# Reading a minibinder's interface with a DUF4125 protein

The binder covers a mixed surface on a DUF4125 family protein from Lactobacillales: helices bearing aromatic and methionine side chains, a glutamate-rich stretch, and a loop presenting proline, tyrosine and isoleucine. The starting design is a helical minibinder of 69 residues.

Target sequence: MNREQLIEKIVQIELDCFLQTNHGQQKAKCQEQPETFVLSRMSKWFLFDERILLSYFQDLKDYLTKNLNIITIKYAYMMFYEETVEFSLLNYDLPTISEEKEEKINNLVRQVIKWDAEAEKHPGYIKERPRYNIPNQNITSLETYLYGEYATYSEQTLNLLAKQFECWRETQDNPIIRLMEYLTLFK

Starting binder sequence: RRRRRELNGDSDDPDEVLFSLVQLFFFVDIFGVRTEDMVESFERVKRRYMELTGRSEEEVESILFLYFI

Co-folded model of the target and the binder:
Amino acid sequence: MNREQLIEKIVQIELDCFLQTNHGQQKAKCQEQPETFVLSRMSKWFLFDERILLSYFQDLKDYLTKNLNIITIKYAYMMFYEETVEFSLLNYDLPTISEEKEEKINNLVRQVIKWDAEAEKHPGYIKERPRYNIPNQNITSLETYLYGEYATYSEQTLNLLAKQFECWRETQDNPIIRLMEYLTLFK
Amino acid sequence: RRRRRELNGDSDDPDEVLFSLVQLFFFVDIFGVRTEDMVESFERVKRRYMELTGRSEEEVESILFLYFI
């Protein structure tokens, strides 16, 4: 299976998970929502080499084996990160993240925020999501989204991602700028 | 453990209302907690956000969808 076929398979599994959520089921009648989901996920996965893609593919298979929906878990981690009363009332059975794993996640999140701020200065930047600040904390909605995403990754995938981030930092290759190019290309 | 954050959907600050709206959207629409009180809270906070920002309901729903992706 070549790299493009691997990305297509990853995104198809993610789309199936998305369509199984309550929102996905209610909004499946909106013909553009599945297409927007595929555009966003493909554009992101095209940033990464095969080693990261294969590791994440294994993470997906592990969730499927356990009959768990990775997309729902991502949203649960997003709500968890923001520490709302509503999330505590939900009483969702969310796997605990070790201090070591959380440190890896937070390091990656901080790096993406720096790249995003730099990318904002370049032509072609697209803000994928409106931003808001979390009241009474120095937390932005971008942090929450990235935390939820990376919290679903295995430590192996996080380690590979950290190595890729180091390479991009050393070569001054901002992946957010390339993401914007893919978002335009795949429209 | 820190005290958990309470939502303020009646705020005059559009960012605080949007934060509340996204959380209620996840609670009601993503996790399917559709008690009458929760649905009423979601719809009220959505309308508050529309009032503060001048956005249509369709525009606000598109904004919420982007957080779902």

Every structure here, and every gain, loss or tie in binding, is a computational estimate rather than a measurement. Each trial makes one replacement in the baseline, the best binder so far.

## The third helix and C-terminus

Is E61D predicted to reduce binding to the target? No, binding holds in the model. Binder E61, in the third helix, has no steady partner, and the shorter aspartate only grazes target Q26. Little seems to depend on this acid's length, and the baseline stays.

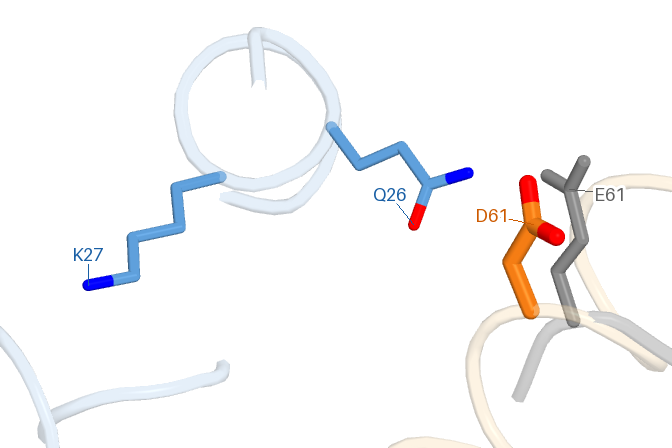
E61D is shown with target Q26 and K27, the old side chain gray, the new one orange and target residues blue. Only one of the repeated predictions is pictured each time, with dashes for its possible hydrogen bonds; the discussion ignores those that don't recur across predictions.

Can you tell if I69R compromises modelled binding? Binding is predicted to stay intact. The binder's terminal isoleucine rests against target T36 and F37, and its backbone hydrogen-bonds to target K74 and Y145. Arginine keeps only the contact with target T36, so the contacts leave the tie unexplained. I69 remains.

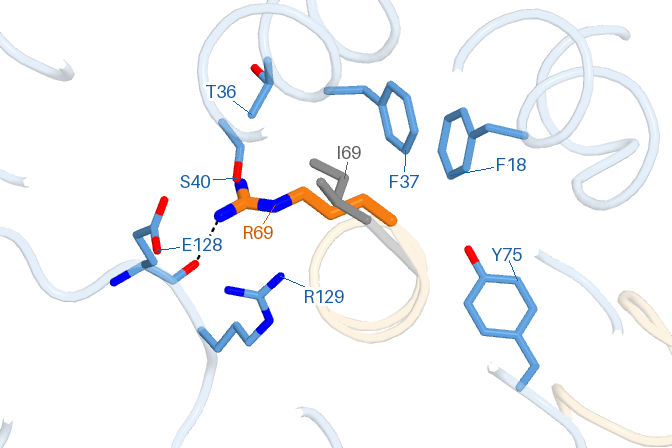
I69R appears with target residues including F18, T36 and F37.

## The first helix and N-terminal loop

Good or bad for predicted binding: L18V? Neither. Leucine and the smaller valine both reach target Y132 from the first helix, which may be all this baseline needs of the position. Leucine stays.

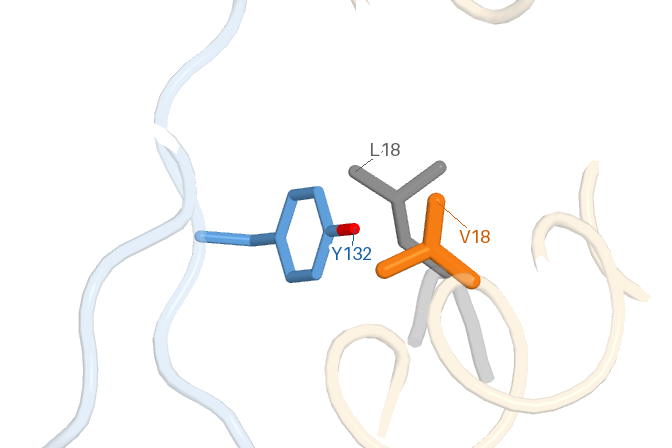
L18V is shown beside target Y132.

Does E6V make this a weaker binder in the model? No, predicted binding is essentially unchanged. Binder E6, in the N-terminal loop, merely brushes target V85, and valine finds no lasting partner. There is apparently little to lose, and E6 is retained.

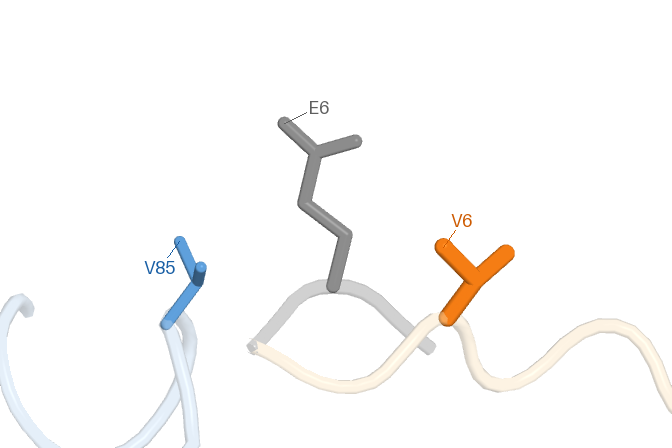
E6V is drawn with target V85.

Which word fits the F19L variant's computed binding: stronger or weaker? Neither; it is about equal. The first-helix ring lies against target E82, T84, Y132, I134 and P135, whereas leucine reaches only I134. The contacts do not explain why so much packing is dispensable. The baseline keeps F19.

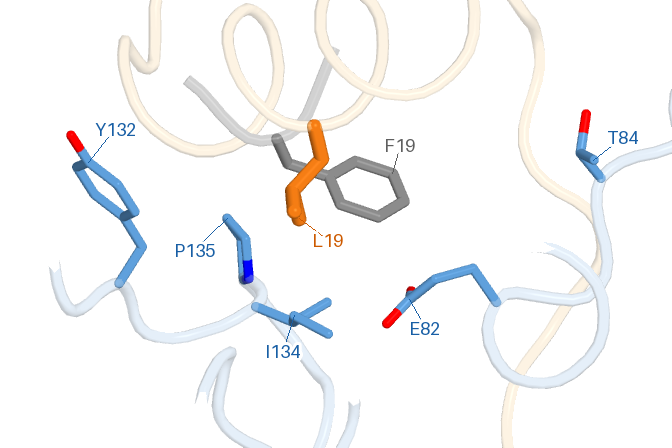
F19L appears among target E82, T84, Y132, I134 and P135.

Does F27R leave predicted binding better or worse than the baseline's? Neither; it looks about equal. Binder F27, in the first helix, leans on target E86 and L90, while arginine only skims target M79 and T84. The binder also shifts, bringing its L18 and Y67 against target I134, which may offset the lost packing. The replacement is not carried forward.

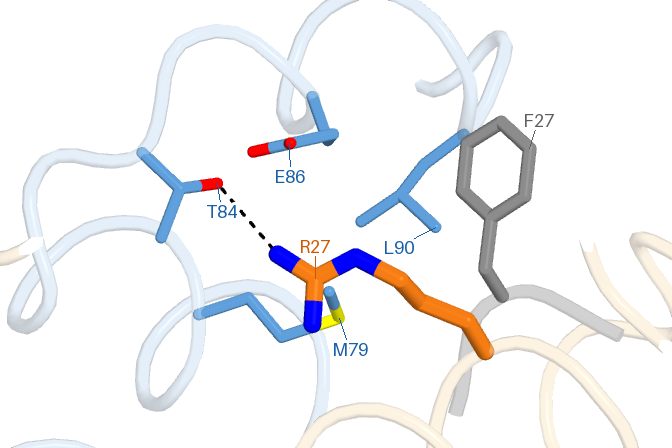
F27R is shown with target M79, T84, E86 and L90.

Is E16F expected to reduce binding? No, modelled binding holds. Both side chains meet target P135 from the first helix. Aromatic rings often stack well on proline, but this one brings no evident advantage, so E16 stays.

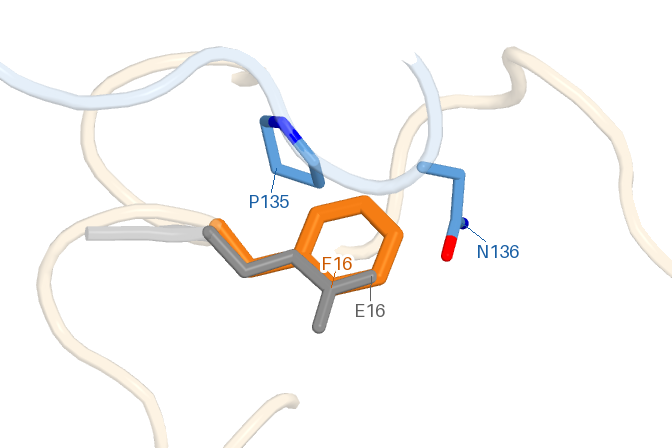
E16F is drawn beside target P135 and N136.

Would you say D29Q compromises predicted binding? No, it remains intact. The first-helix aspartate lightly touches target N22, H23 and Q26, and the neutral glutamine is just as loosely placed near target N22 and A28. The binder repositions, trading contacts elsewhere without apparent net benefit. The baseline stands.

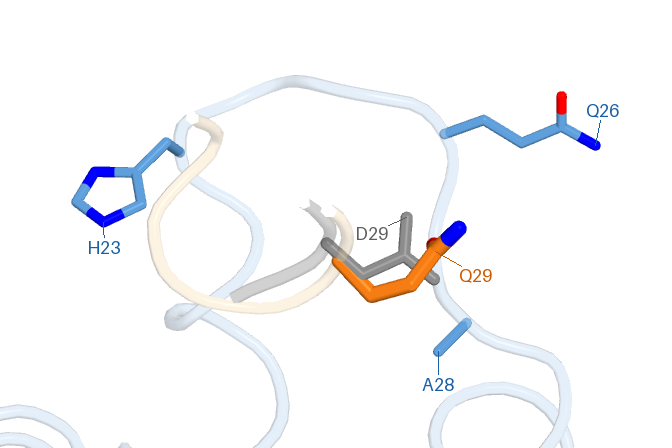
D29Q appears with target H23, Q26 and A28.

## The third helix's contact face

Good or bad for computed binding: E61I? Neither good nor bad. Unlike glutamate, isoleucine settles against target Q26 and C30, but the binder moves and its F19 leaves target P135, among other exchanges. Gains and losses may cancel, and E61 stays.

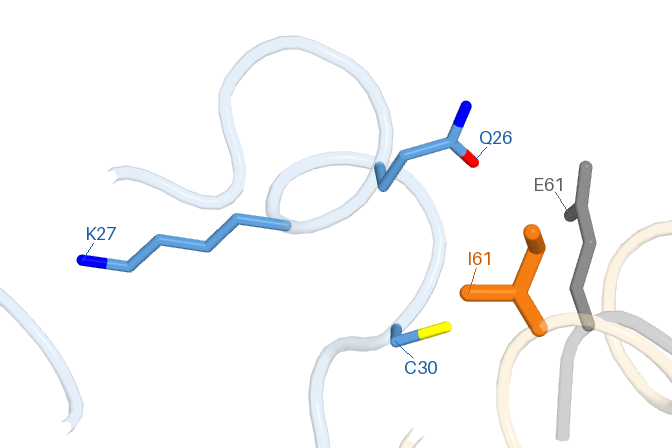
E61I is shown with target Q26, K27 and C30.

Does F68L make the design a weaker predicted binder? No, a far stronger one in the model. Near the end of the third helix, phenylalanine contacts target F18, T21, H23 and Y75. Leucine keeps all but T21 and preserves the backbone hydrogen bond to target Y75, while binder F27 gains packing with target M79.

A smaller, nonaromatic hydrophobic side chain may fit more comfortably among these rings, although such modest contact changes do not account for the size of the gain. F68L enters the baseline.

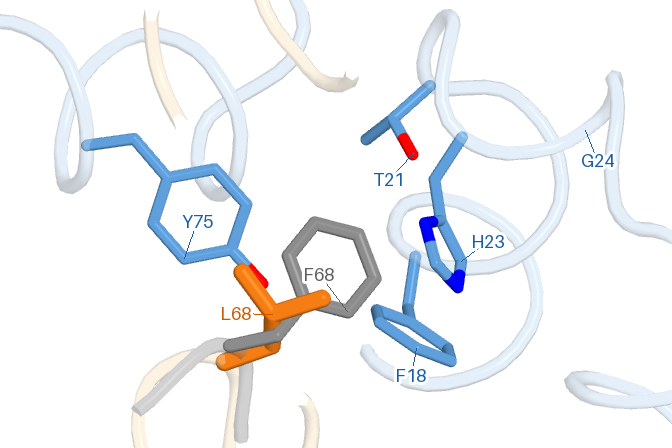
F68L appears among target F18, T21, H23, G24 and Y75.

## Around the target's acidic stretch

Which word describes the S41R variant's predicted binding: stronger or weaker? Stronger. Serine, in the second helix, makes no steady contact, but arginine lies along target E86 and forms a salt bridge with it. The binder shifts, and the backbone of its L7 hydrogen-bonds to the same glutamate.

A long, positive side chain suits this acid, and the benefit seems to outweigh bringing the binder's negative E6 close to it. S41R joins F68L in the baseline.

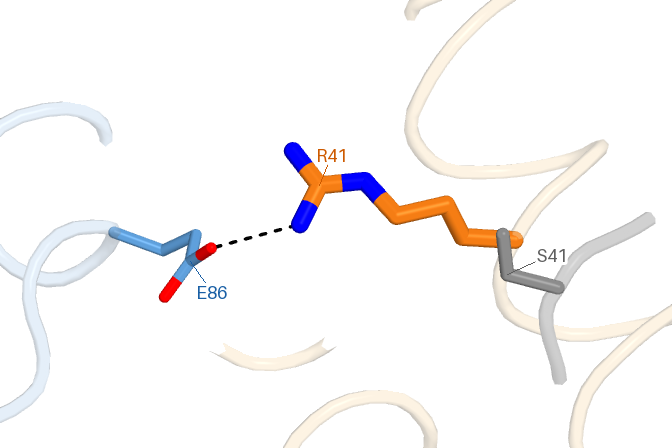
S41R is drawn with target E86.

Does R3S leave modelled binding better or worse than the baseline's? Better. Arginine at this loop position has no stable target contact, and serine just brushes target E83. Farther away, binder L18 gains packing with target P130 and Y132, and binder F19 also meets that tyrosine. The benefit may therefore be indirect, with the altered loop letting the first helix seat differently. R3S is carried forward too.

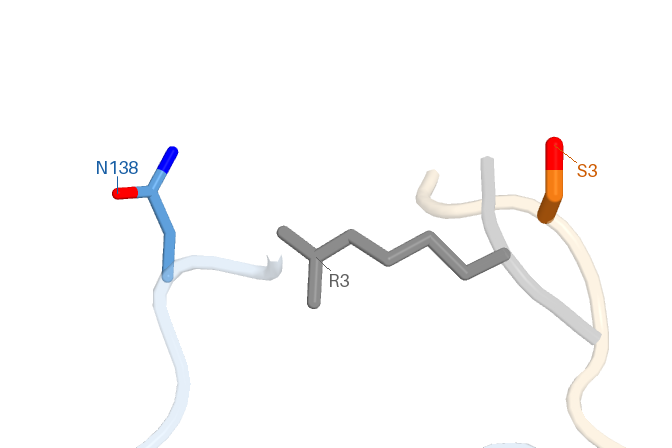
R3S is shown with target N138.

Does R41Q reduce predicted binding? Yes, it reduces it greatly. Glutamine loses both the salt bridge and the packing with target E86, and the backbone hydrogen bond from binder L7 disappears too. Neither serine nor the longer glutamine engages the target here, suggesting that arginine's charge, perhaps with its extra reach, is what counts. R41 stays.

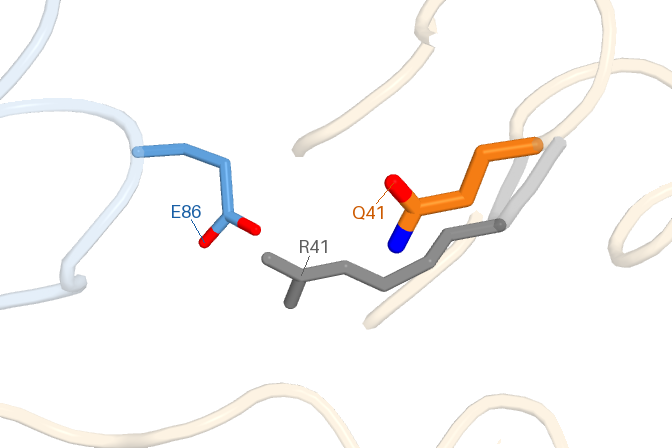
R41Q appears beside target E86.

Can you tell if F27N compromises computed binding? Yes, predicted binding is severely compromised. Binder F27 now nestles against target M79, E86 and F87. The small, polar asparagine keeps the first two but loses F87, and the binder's N-terminal loop loses backbone hydrogen bonds to target V85 and E86.

Since F27R is tolerated in the starting design, a ring is not always required. Side-chain size may matter, or the current pose may rely more on this position. F27 is kept.

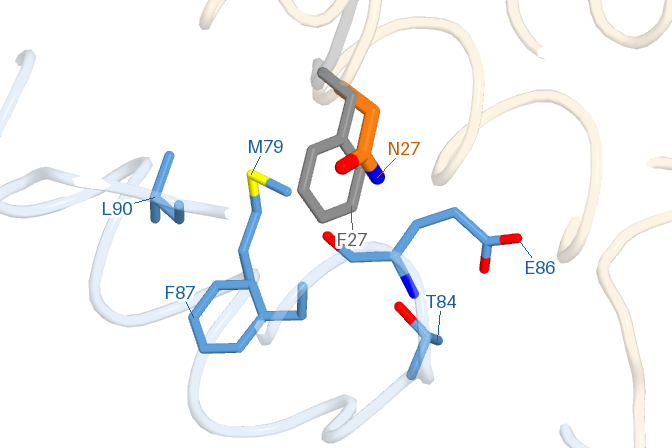
F27N is drawn among target M79, T84, E86, F87 and L90.

Good or bad for modelled binding: M38I? Bad. From the second helix, methionine extends to target E86 and L89, whereas isoleucine scarcely reaches L89. Both are hydrophobic, so the likely difference is shape: a flexible, unbranched chain can span a gap that a shorter, branched one cannot. M38 remains.

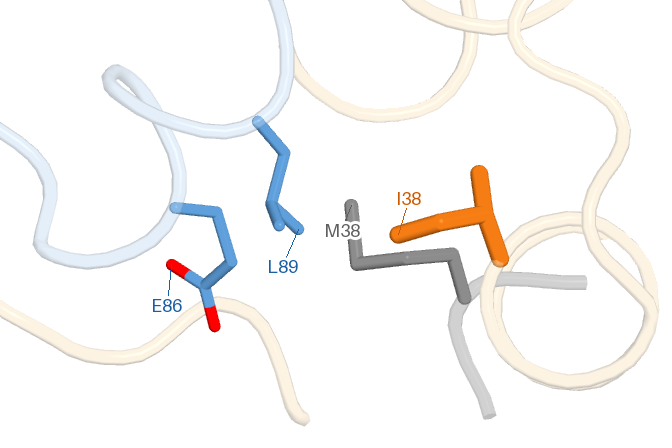
M38I is shown with target E86 and L89.

## Facing the target's Y132 loop

Does L18V, applied to the present baseline, make it a weaker predicted binder? Yes, weaker. Leucine now touches target P130 and Y132, but valine holds neither, and binder V22 and I63 also lose contacts with that loop. In the starting design valine still reaches the tyrosine, so the need for leucine's length seems to depend on how the helix sits. L18 stays.

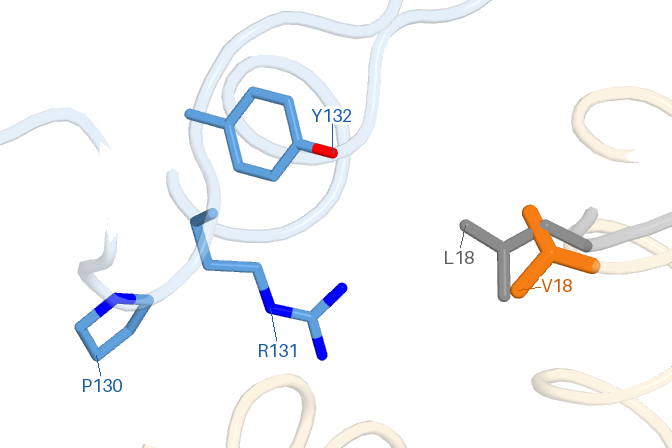
L18V appears with target P130, R131 and Y132.

## The whole interface

The best design combines R3S, S41R and F68L. It is predicted to bind far better than the start, and its interface is modelled with confidence.

Final binder sequence: RRSRRELNGDSDDPDEVLFSLVQLFFFVDIFGVRTEDMVERFERVKRRYMELTGRSEEEVESILFLYLI

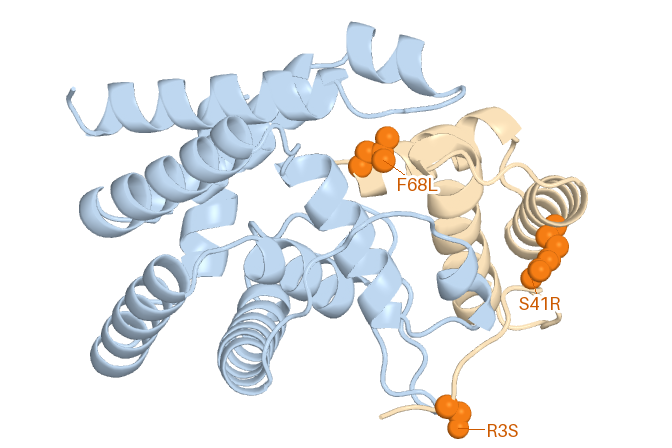
The final complex shows the target in pale blue and the binder in pale orange, with the R3S, S41R and F68L side chains as orange spheres.

The predictions favor a broad hydrophobic face. Binder F26, I30 and F31 cover the region around target Y75 and M79, though no trial tests them. Beside that tyrosine, binder position 68 does much better with leucine than phenylalanine. Around target E86, the favored binder residues are a positive arginine at 41, a bulky phenylalanine at 27 and a long, flexible methionine at 38. Leucine at binder position 18 reaches the target's Y132 loop, and serine is preferred to arginine at position 3.

In the final design, the predictions argue against neutral glutamine at 41, small polar asparagine at 27, and shorter, branched residues at 18 and 38. Binder positions 6, 16, 19, 29, 61 and 69 tolerate the replacements tried in the starting design, but such tolerance may not survive changes elsewhere.